# Editing a nanobody against a Caulobacter virulence domain protein

The starting design was a 120-residue nanobody set against a bacterial virulence domain-containing protein from Caulobacter. All structures and outcomes here are predictions, and none was checked by experiment.

Target sequence: MTARDRLAAALAILALIPPAADAASAPASRHQIPVASDKAGDTLAVFYSGDGGWAALDQGVSRYLADNGVPTLGVNSLSYFSTRRSADGAAQDLAEALRDYGDRWNRPNVVLIGYSFGAGALPAIVPRLPADARSRVSRVILIGTGSHGALRFHPTSWLNIPTPDTFRVRPALEALTGVKITCVYGDRERADICASLPDARIAKIRLKGDHHFNRDYATLGEAVLRASR

Starting nanobody: QVQLQESGGGLVQAGGSLRLSCAASGSFLFALRMGWYRQAPGKQRELVAAILFNGKIFYANSVKGRFTISRDNAANTVYLQMNSLKPEDTAVYYCNVFVLTEGGEQDEYWGQGTQVTVSS

Backbone model:
Amino acid sequence: MTARDRLAAALAILALIPPAADAASAPASRHQIPVASDKAGDTLAVFYSGDGGWAALDQGVSRYLADNGVPTLGVNSLSYFSTRRSADGAAQDLAEALRDYGDRWNRPNVVLIGYSFGAGALPAIVPRLPADARSRVSRVILIGTGSHGALRFHPTSWLNIPTPDTFRVRPALEALTGVKITCVYGDRERADICASLPDARIAKIRLKGDHHFNRDYATLGEAVLRASR
Amino acid sequence: QVQLQESGGGLVQAGGSLRLSCAASGSFLFALRMGWYRQAPGKQRELVAAILFNGKIFYANSVKGRFTISRDNAANTVYLQMNSLKPEDTAVYYCNVFVLTEGGEQDEYWGQGTQVTVSS
């Protein structure tokens, strides 16, 4: 037992009268945007947005999926990760959503999708999912994936200042087993690492465009839809 | 490495019952999900029912209350009890299984399909 473990136990006793209501008061659902489908299917998607929030690319892809029988739960990464998240906490929030929306949308299968910032966050979250949620995740799709990921968005990243508490995406992906992984990149995207990742475990889809895929969200949505199957 | 043995289909009058079964065998650690899909002529394949390793069940809305899915974990077998059958239930029914392999990967398998025909 480490000194940190003993200190955490002591603090837990002192925190029996804690601001636990405030620590748990920001339910993950505040950052979630359900995009329902009126078509039958077996799959739901969860889409973690880029650091611009729930914007045009996220909306376009999620609408395309929903229109094709894959209801999609959006996660606004800008707002959700503006507070530091632990990997376990983010996985717990995701697992709760998967249970709820699995029931609401009658979908046993799950595909997890991340765009840009969201693509960097998912490799840390997925390994921490509890078994019931984890077993439902058949695929992870990463769009516009950078070399580093994080579970906290810092506005300084818009200024190209290195952010603290980042991790390397490639080792995290190499450690991620039990799911099929696809990455999607633009042929003019300079920061994306997809093309350099080993082929053996990760399928790759190259599309025209830069980080925003020439705003062709129908083409991007179709690529994502096909990767989800 | 995984084989699915389906049985139980056939011809039945409307209002009748059938029981489908599907046994999974081969090299795998655990059946994560077992279920049934169906495909009628000219239509896309659709989920009928699925049961997770922890007993959580999903049904298509069109079969709720009429069909019951169950699994026998010791036999790695999934069953579909189909009651109050309607002509609209006529389709080829496919067993679908997701397994956790000994190598830690998740793999999906499909049965060959079993015809169910419900006559009016």

Residues are numbered sequentially along each chain, without an antibody numbering scheme.

The nanobody sat on the target with its three CDR loops and part of its framework. In CDR1, L32 rested on target S135, while R33 hydrogen-bonded to target N109 and the backbone of P108. Framework residue Y37 hydrogen-bonded to target D42, and L47 lay against target D42 and P108.

In CDR2, A50 touched target P108, L52 met target R136, and F53 covered the target's helical residues A131, D132 and S135. The nanobody's K56 formed a salt bridge with target D103, and its F58 and Y59 engaged the target loop beginning at N106. From CDR3, G104 and Q106 hydrogen-bonded to the target backbone at G178, with Q106 also reaching V137.

Each mutant was built from and compared with the current lead, the best design up to that point.

## Mutant 1: F58A and G104A

Placing alanine at CDR2 position 58 and CDR3 position 104 was predicted to be severely damaging. The nanobody's F58 had lain across target N106, R107 and P108, and its G104 had shared a backbone hydrogen bond with target G178. The mutant could not be placed reliably on the target.

Alanine removes nearly all of a phenylalanine's contact surface, and it also restricts a backbone that glycine leaves flexible. Either edit could have contributed, and neither was kept.

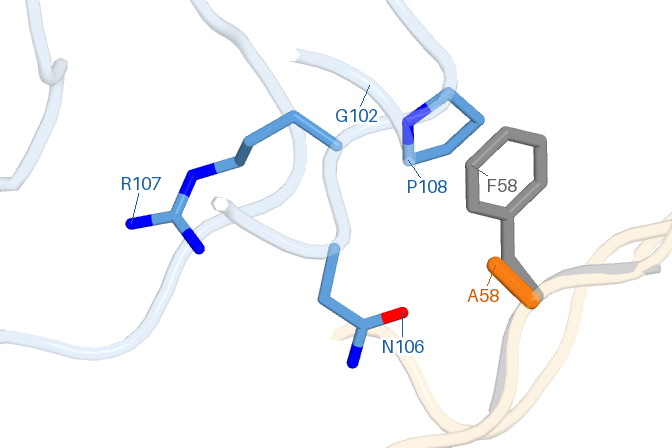
F58A overlaid on the lead's pose beside target G102, N106, R107 and P108, with the old side chain gray, the new one orange and target residues blue. Only one of the repeated predictions is pictured each time, with dashes for its possible hydrogen bonds; the discussion ignores those that don't recur across predictions.

## Mutant 2: L52G

The CDR2 edit L52G was expected to hurt badly. Leucine had rested against R136 on a target helix, and with glycine no convincing binding pose emerged. Arginine has a hydrocarbon stalk that suits a leucine neighbor, so removing the side chain probably left a gap and may also have loosened CDR2.

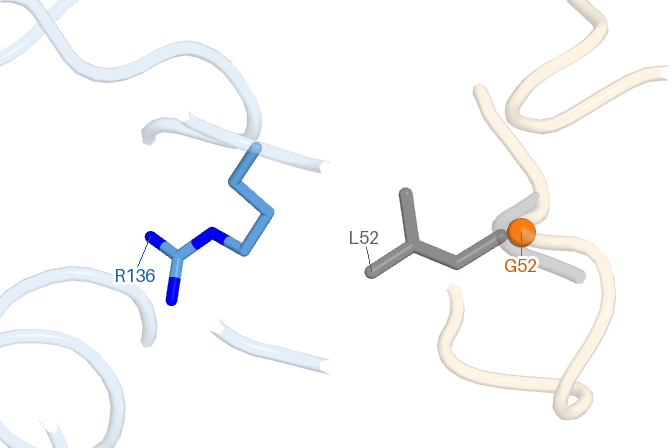
L52G overlaid on the lead's pose next to target R136.

## Mutant 3: R33N and D107I

Combining R33N in CDR1 with D107I in CDR3 was predicted to be highly damaging. The nanobody's R33 had hydrogen-bonded to both target N109 and the backbone of P108, whereas its D107 only grazed target K180. The mutant had no dependable pose.

Asparagine is probably too short to reproduce arginine's reach, and isoleucine gives up a negative charge near a lysine. The two effects could not be separated.

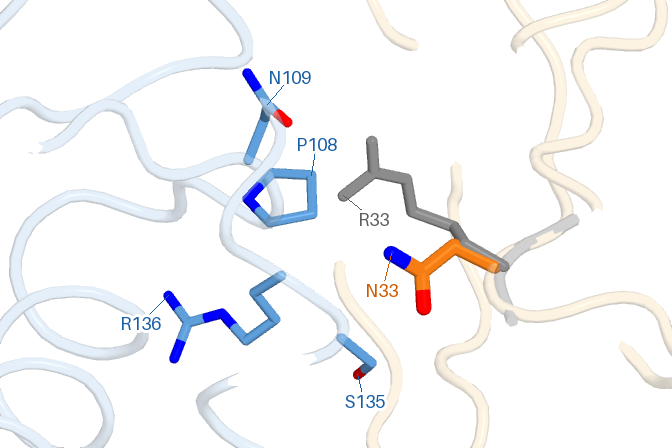
R33N overlaid on the lead's pose among target P108, N109, S135 and R136.

## Mutant 4: L32Y

Tyrosine at CDR1 position 32 was expected to hurt greatly. The original leucine had leaned on the small helical residue S135 of the target, but the tyrosine version found no well-defined position. A rigid ring with a polar tip may have been a poor match for the space leucine occupied.

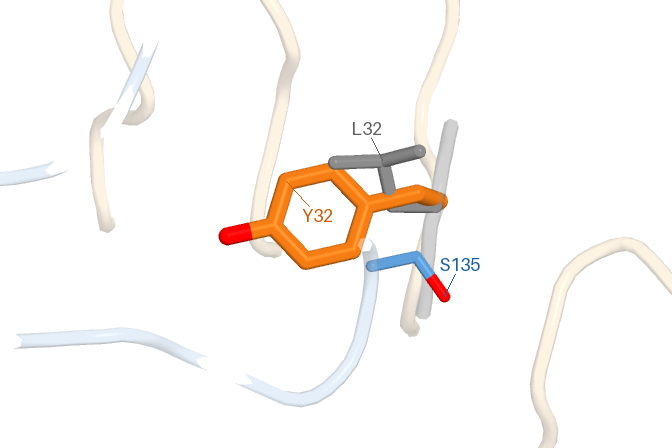
L32Y shown with target S135.

## Mutant 5: L32F

L32F, at the same position, was also predicted to be very damaging. Again, leucine's contact with target S135 gave way to an uncertain pose. Phenylalanine is tyrosine without the hydroxyl, so that group alone could not account for the previous result. The shape of the side chain seemed to matter.

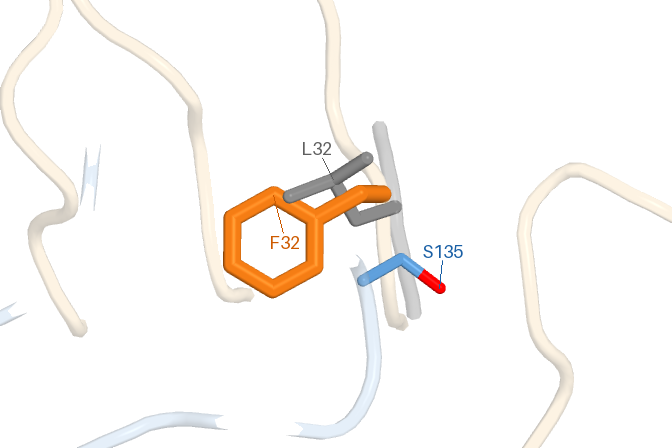
L32F shown with target S135.

## Mutant 6: G104L

Replacing the CDR3 glycine at position 104 with leucine was predicted to be advantageous, and this mutant became the current lead. The backbone hydrogen bond to target G178 was present before and after, so the contacts alone did not explain the gain. Leucine may have steadied the loop or offered useful nonpolar surface.

The position evidently did not require glycine, which made F58A the likelier source of trouble in mutant 1.

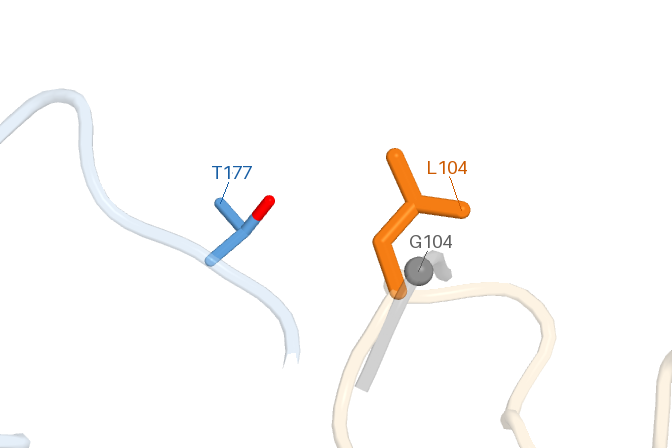
G104L shown with target T177.

## Mutant 7: N54R

A large setback came with N54R in CDR2, which was predicted to be strongly damaging. Asparagine had only brushed target D132, and the arginine mutant could not be positioned with confidence.

An arginine near an aspartate might look like an easy salt bridge, but opposite charges also need suitable geometry. The long side chain may have fitted poorly here, or disturbed the CDR2 turn.

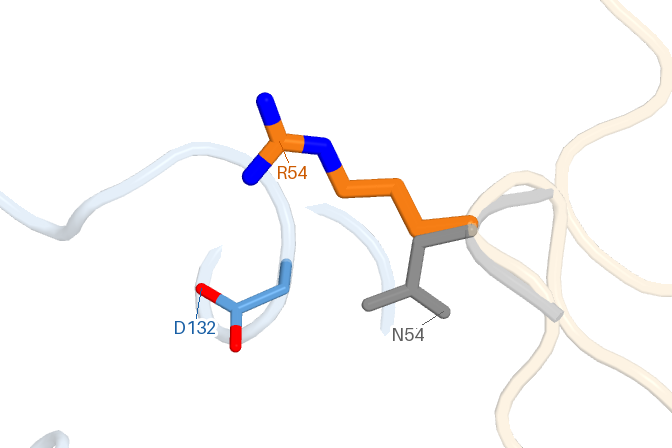
N54R overlaid on the lead's pose near target D132.

## Mutant 8: N54T and F58Q

Together, the CDR2 edits N54T and F58Q were expected to hurt severely. The lead had a faint contact between its N54 and target D132, and a broad one between its F58 and the target's N106–P108 loop. No trustworthy pose remained after the edits.

Glutamine lacks the flat nonpolar face that lets phenylalanine lie against a proline. Both mutants lacking F58 had now fared very poorly, although each carried a second edit that could share the blame.

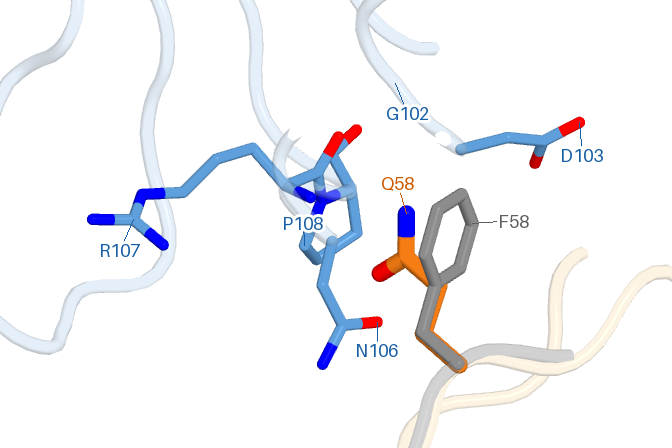
F58Q overlaid on the lead's pose beside target G102, D103, N106, R107 and P108.

## Mutant 9: L104F

L104F put an aromatic ring into CDR3 and was predicted to be damaging, so leucine stayed. Both residues made the same backbone hydrogen bond to target G178. No lost contact accounted for the drop, though leucine's smaller, more adaptable side chain may have suited this loop better.

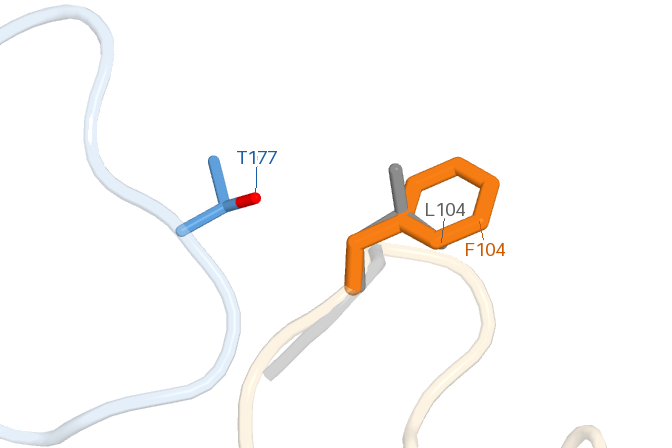
L104F shown with target T177.

## Mutant 10: Q106P

Proline in place of the CDR3 glutamine at position 106 was expected to help, making this mutant the current lead. Glutamine had hydrogen-bonded to the backbone of target V137 and G178, touched S138 and G178, and used its own backbone to bond with K180. Proline gave up those hydrogen bonds and nestled against target G178, V179 and K180.

Its ring may have supplied a close fit while holding CDR3 in a useful shape, enough to outweigh the lost polar contacts. G104L and Q106P were both carried forward.

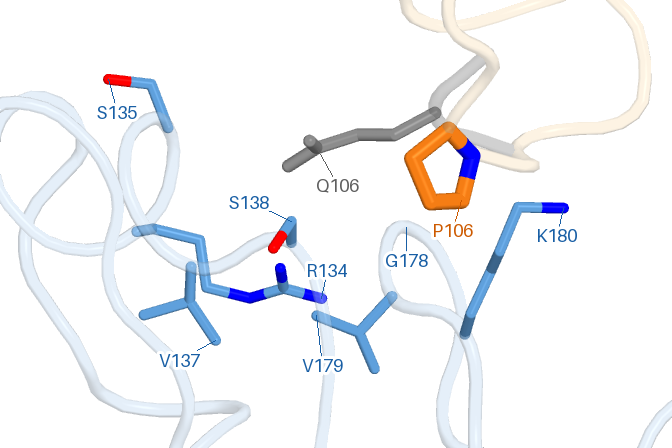
Q106P shown with nearby target residues, including V137, S138, G178, V179 and K180.

## Mutant 11: F53S

The CDR2 edit F53S was predicted to be damaging. Phenylalanine had covered target D132 and S135, whereas serine made no lasting contact, probably because it was too short to reach the helix.

Elsewhere, the nanobody's E105 came to rest on target R201 and its D107 formed a salt bridge with target K180. These gains did not make up the difference.

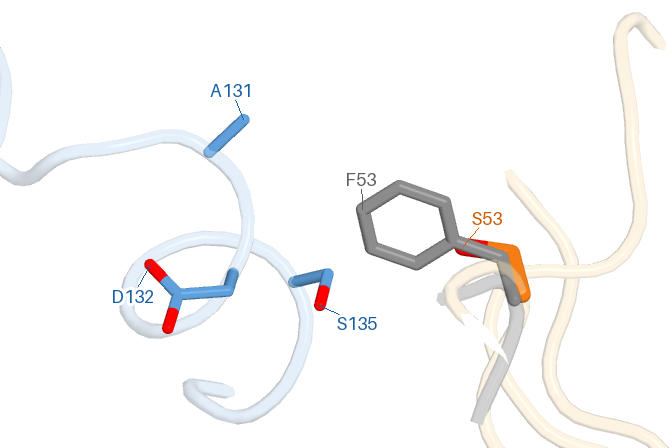
F53S shown with target A131, D132 and S135.

## Mutant 12: L32N

Asparagine at CDR1 position 32 was expected to hurt considerably. In the current lead, L32 made only glancing contact with target S135. Asparagine pressed against that serine and hydrogen-bonded to its backbone, but the nanobody shifted and its F53 lost contact with S135.

The new hydrogen bond thus came with a less favorable arrangement overall. Since two aromatics and a polar residue had all done poorly here, leucine may have been helping to shape the loops as well as touching the target.

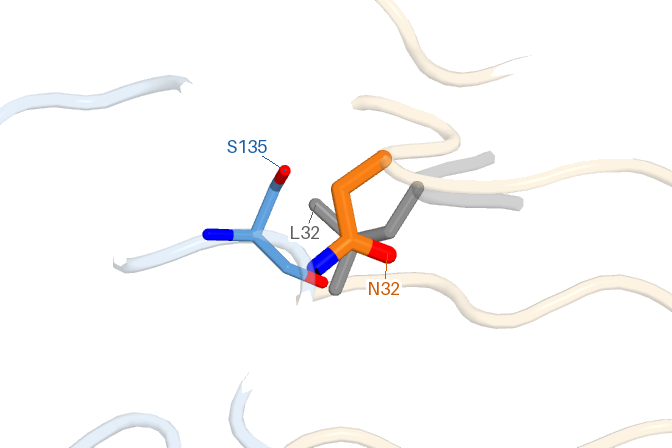
L32N shown with target S135.

## Mutant 13: F53S and E105W

Pairing F53S with the CDR3 edit E105W was predicted to be damaging. Serine again lost phenylalanine's hold on target D132 and S135. Tryptophan exchanged glutamate's salt bridge with target R201 for packing against target V126, R134, V137, G178 and V179.

The pose moved as well. The nanobody's L32 settled on target S135, its R33 bonded to the backbone of target P108 but stopped packing on N109, and its L104 switched backbone partners from target G178 to R134. Its P106 also left target G178. F53S had already hurt alone, and tryptophan's broad contact did not rescue it.

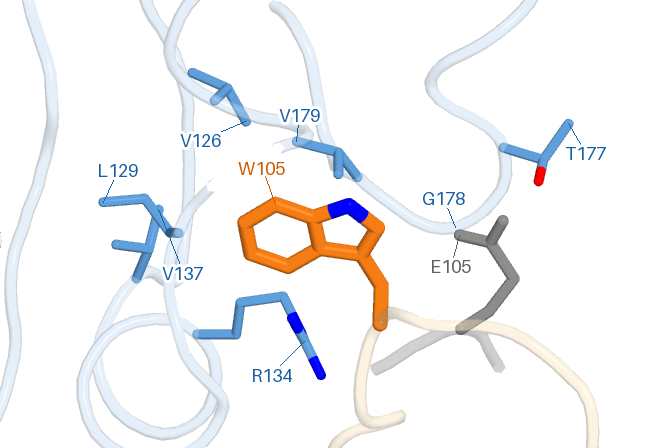
E105W with the earlier nanobody overlaid on the mutant's pose, among target residues including V126, R134, V137, G178 and V179.

## Mutant 14: Y59H and F98L

Y59H in CDR2, together with F98L in CDR3, was predicted to be deeply damaging. Histidine preserved tyrosine's backbone hydrogen bond to target N106, but leucine did not maintain the contact F98 had made with target S138. The salt bridge between nanobody D107 and target K180 appeared again.

The lost aromatic contact was the more visible cost, although tyrosine could also have been supporting the nanobody's own structure. Neither edit was retained.

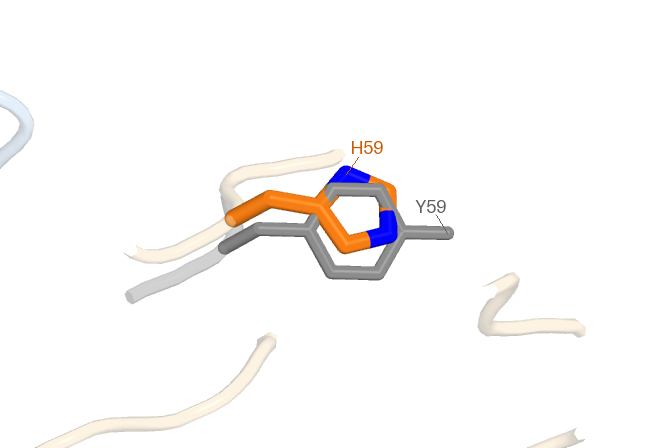
Y59H, with no target residue close enough to be drawn.

## Mutant 15: F53Y and E108S

The combination of F53Y in CDR2 and E108S in CDR3 was expected to help, and both edits entered the current lead. Tyrosine stayed against target S135, though it no longer packed on D132. Neither glutamate nor serine at nanobody position 108 had a persistent target contact, while nanobody D107 gained its salt bridge with target K180.

Unlike serine at position 53, tyrosine preserved an aromatic face over the helix. The contacts did not reveal which edit brought the gain, and the same salt bridge had also appeared in weaker-ranked mutants.

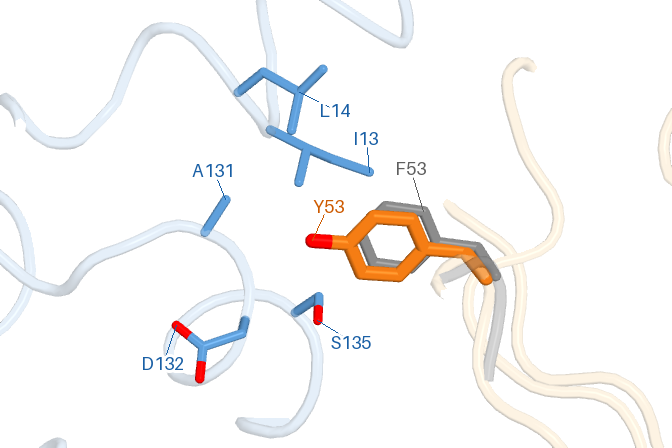
F53Y with the earlier nanobody overlaid on the mutant's pose, near target residues including A131, D132 and S135.

## Mutant 16: N54D and E105L

N54D in CDR2 and E105L in CDR3 were jointly predicted to be advantageous, and the mutant took over as the current lead. Position 54 went from lightly touching target D132 to placing another negative charge near it. Position 105 lost its salt bridge with target R201, and the new leucine only skimmed target V179.

Both changes looked unfavorable, so the contacts did not explain the improvement. An effect on loop shape was possible, but neither edit could be credited individually.

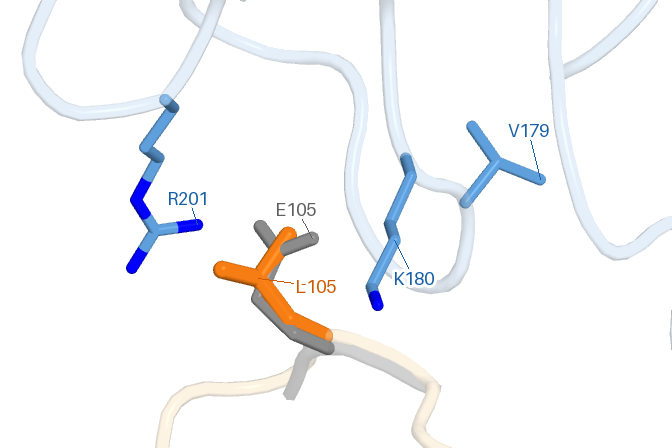
E105L shown with target V179, K180 and R201.

## The final design and what this target wants

Mutant 16 was the best design overall, carrying F53Y, N54D, G104L, E105L, Q106P and E108S. It was predicted to be far better than the start, with a confidently modelled interface. In that model, nanobody Y53 hydrogen-bonded to the backbone of target A131, and nanobody L104 packed against target T177.

Final nanobody: QVQLQESGGGLVQAGGSLRLSCAASGSFLFALRMGWYRQAPGKQRELVAAILYDGKIFYANSVKGRFTISRDNAANTVYLQMNSLKPEDTAVYYCNVFVLTEGLLPDSYWGQGTQVTVSS

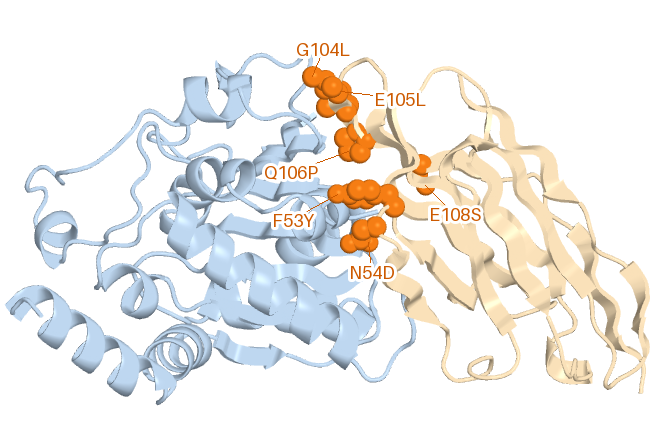
The whole final complex, with the target pale blue, the nanobody pale orange and side chains that differ from the start as orange spheres.

Along the target's helical patch, the predictions favor leucine at nanobody position 52 against R136, an aromatic at 53 over S135, and leucine at neighboring position 32. Around the target's N106–N109 stretch, they favor keeping nanobody R33, F58 and Y59, although these were only changed in pairs with other edits. The nanobody's Y37, L47, A50 and K56 also held their contacts to the end, but were never varied.

At the target's T177–K180 segment, the predictions favor leucine at nanobody position 104, with its backbone bonded to G178, and proline at 106. Nanobody F98 against target S138 and an acidic residue at 107 facing target K180 are worth preserving on less direct evidence.

The edits to avoid are aromatics or asparagine at nanobody position 32, very small residues at 52 or 53, arginine at 54 and phenylalanine at 104. Overall, the predictions favor well-fitted nonpolar and aromatic side chains, and an extra hydrogen bond or salt bridge did not by itself signal a better design.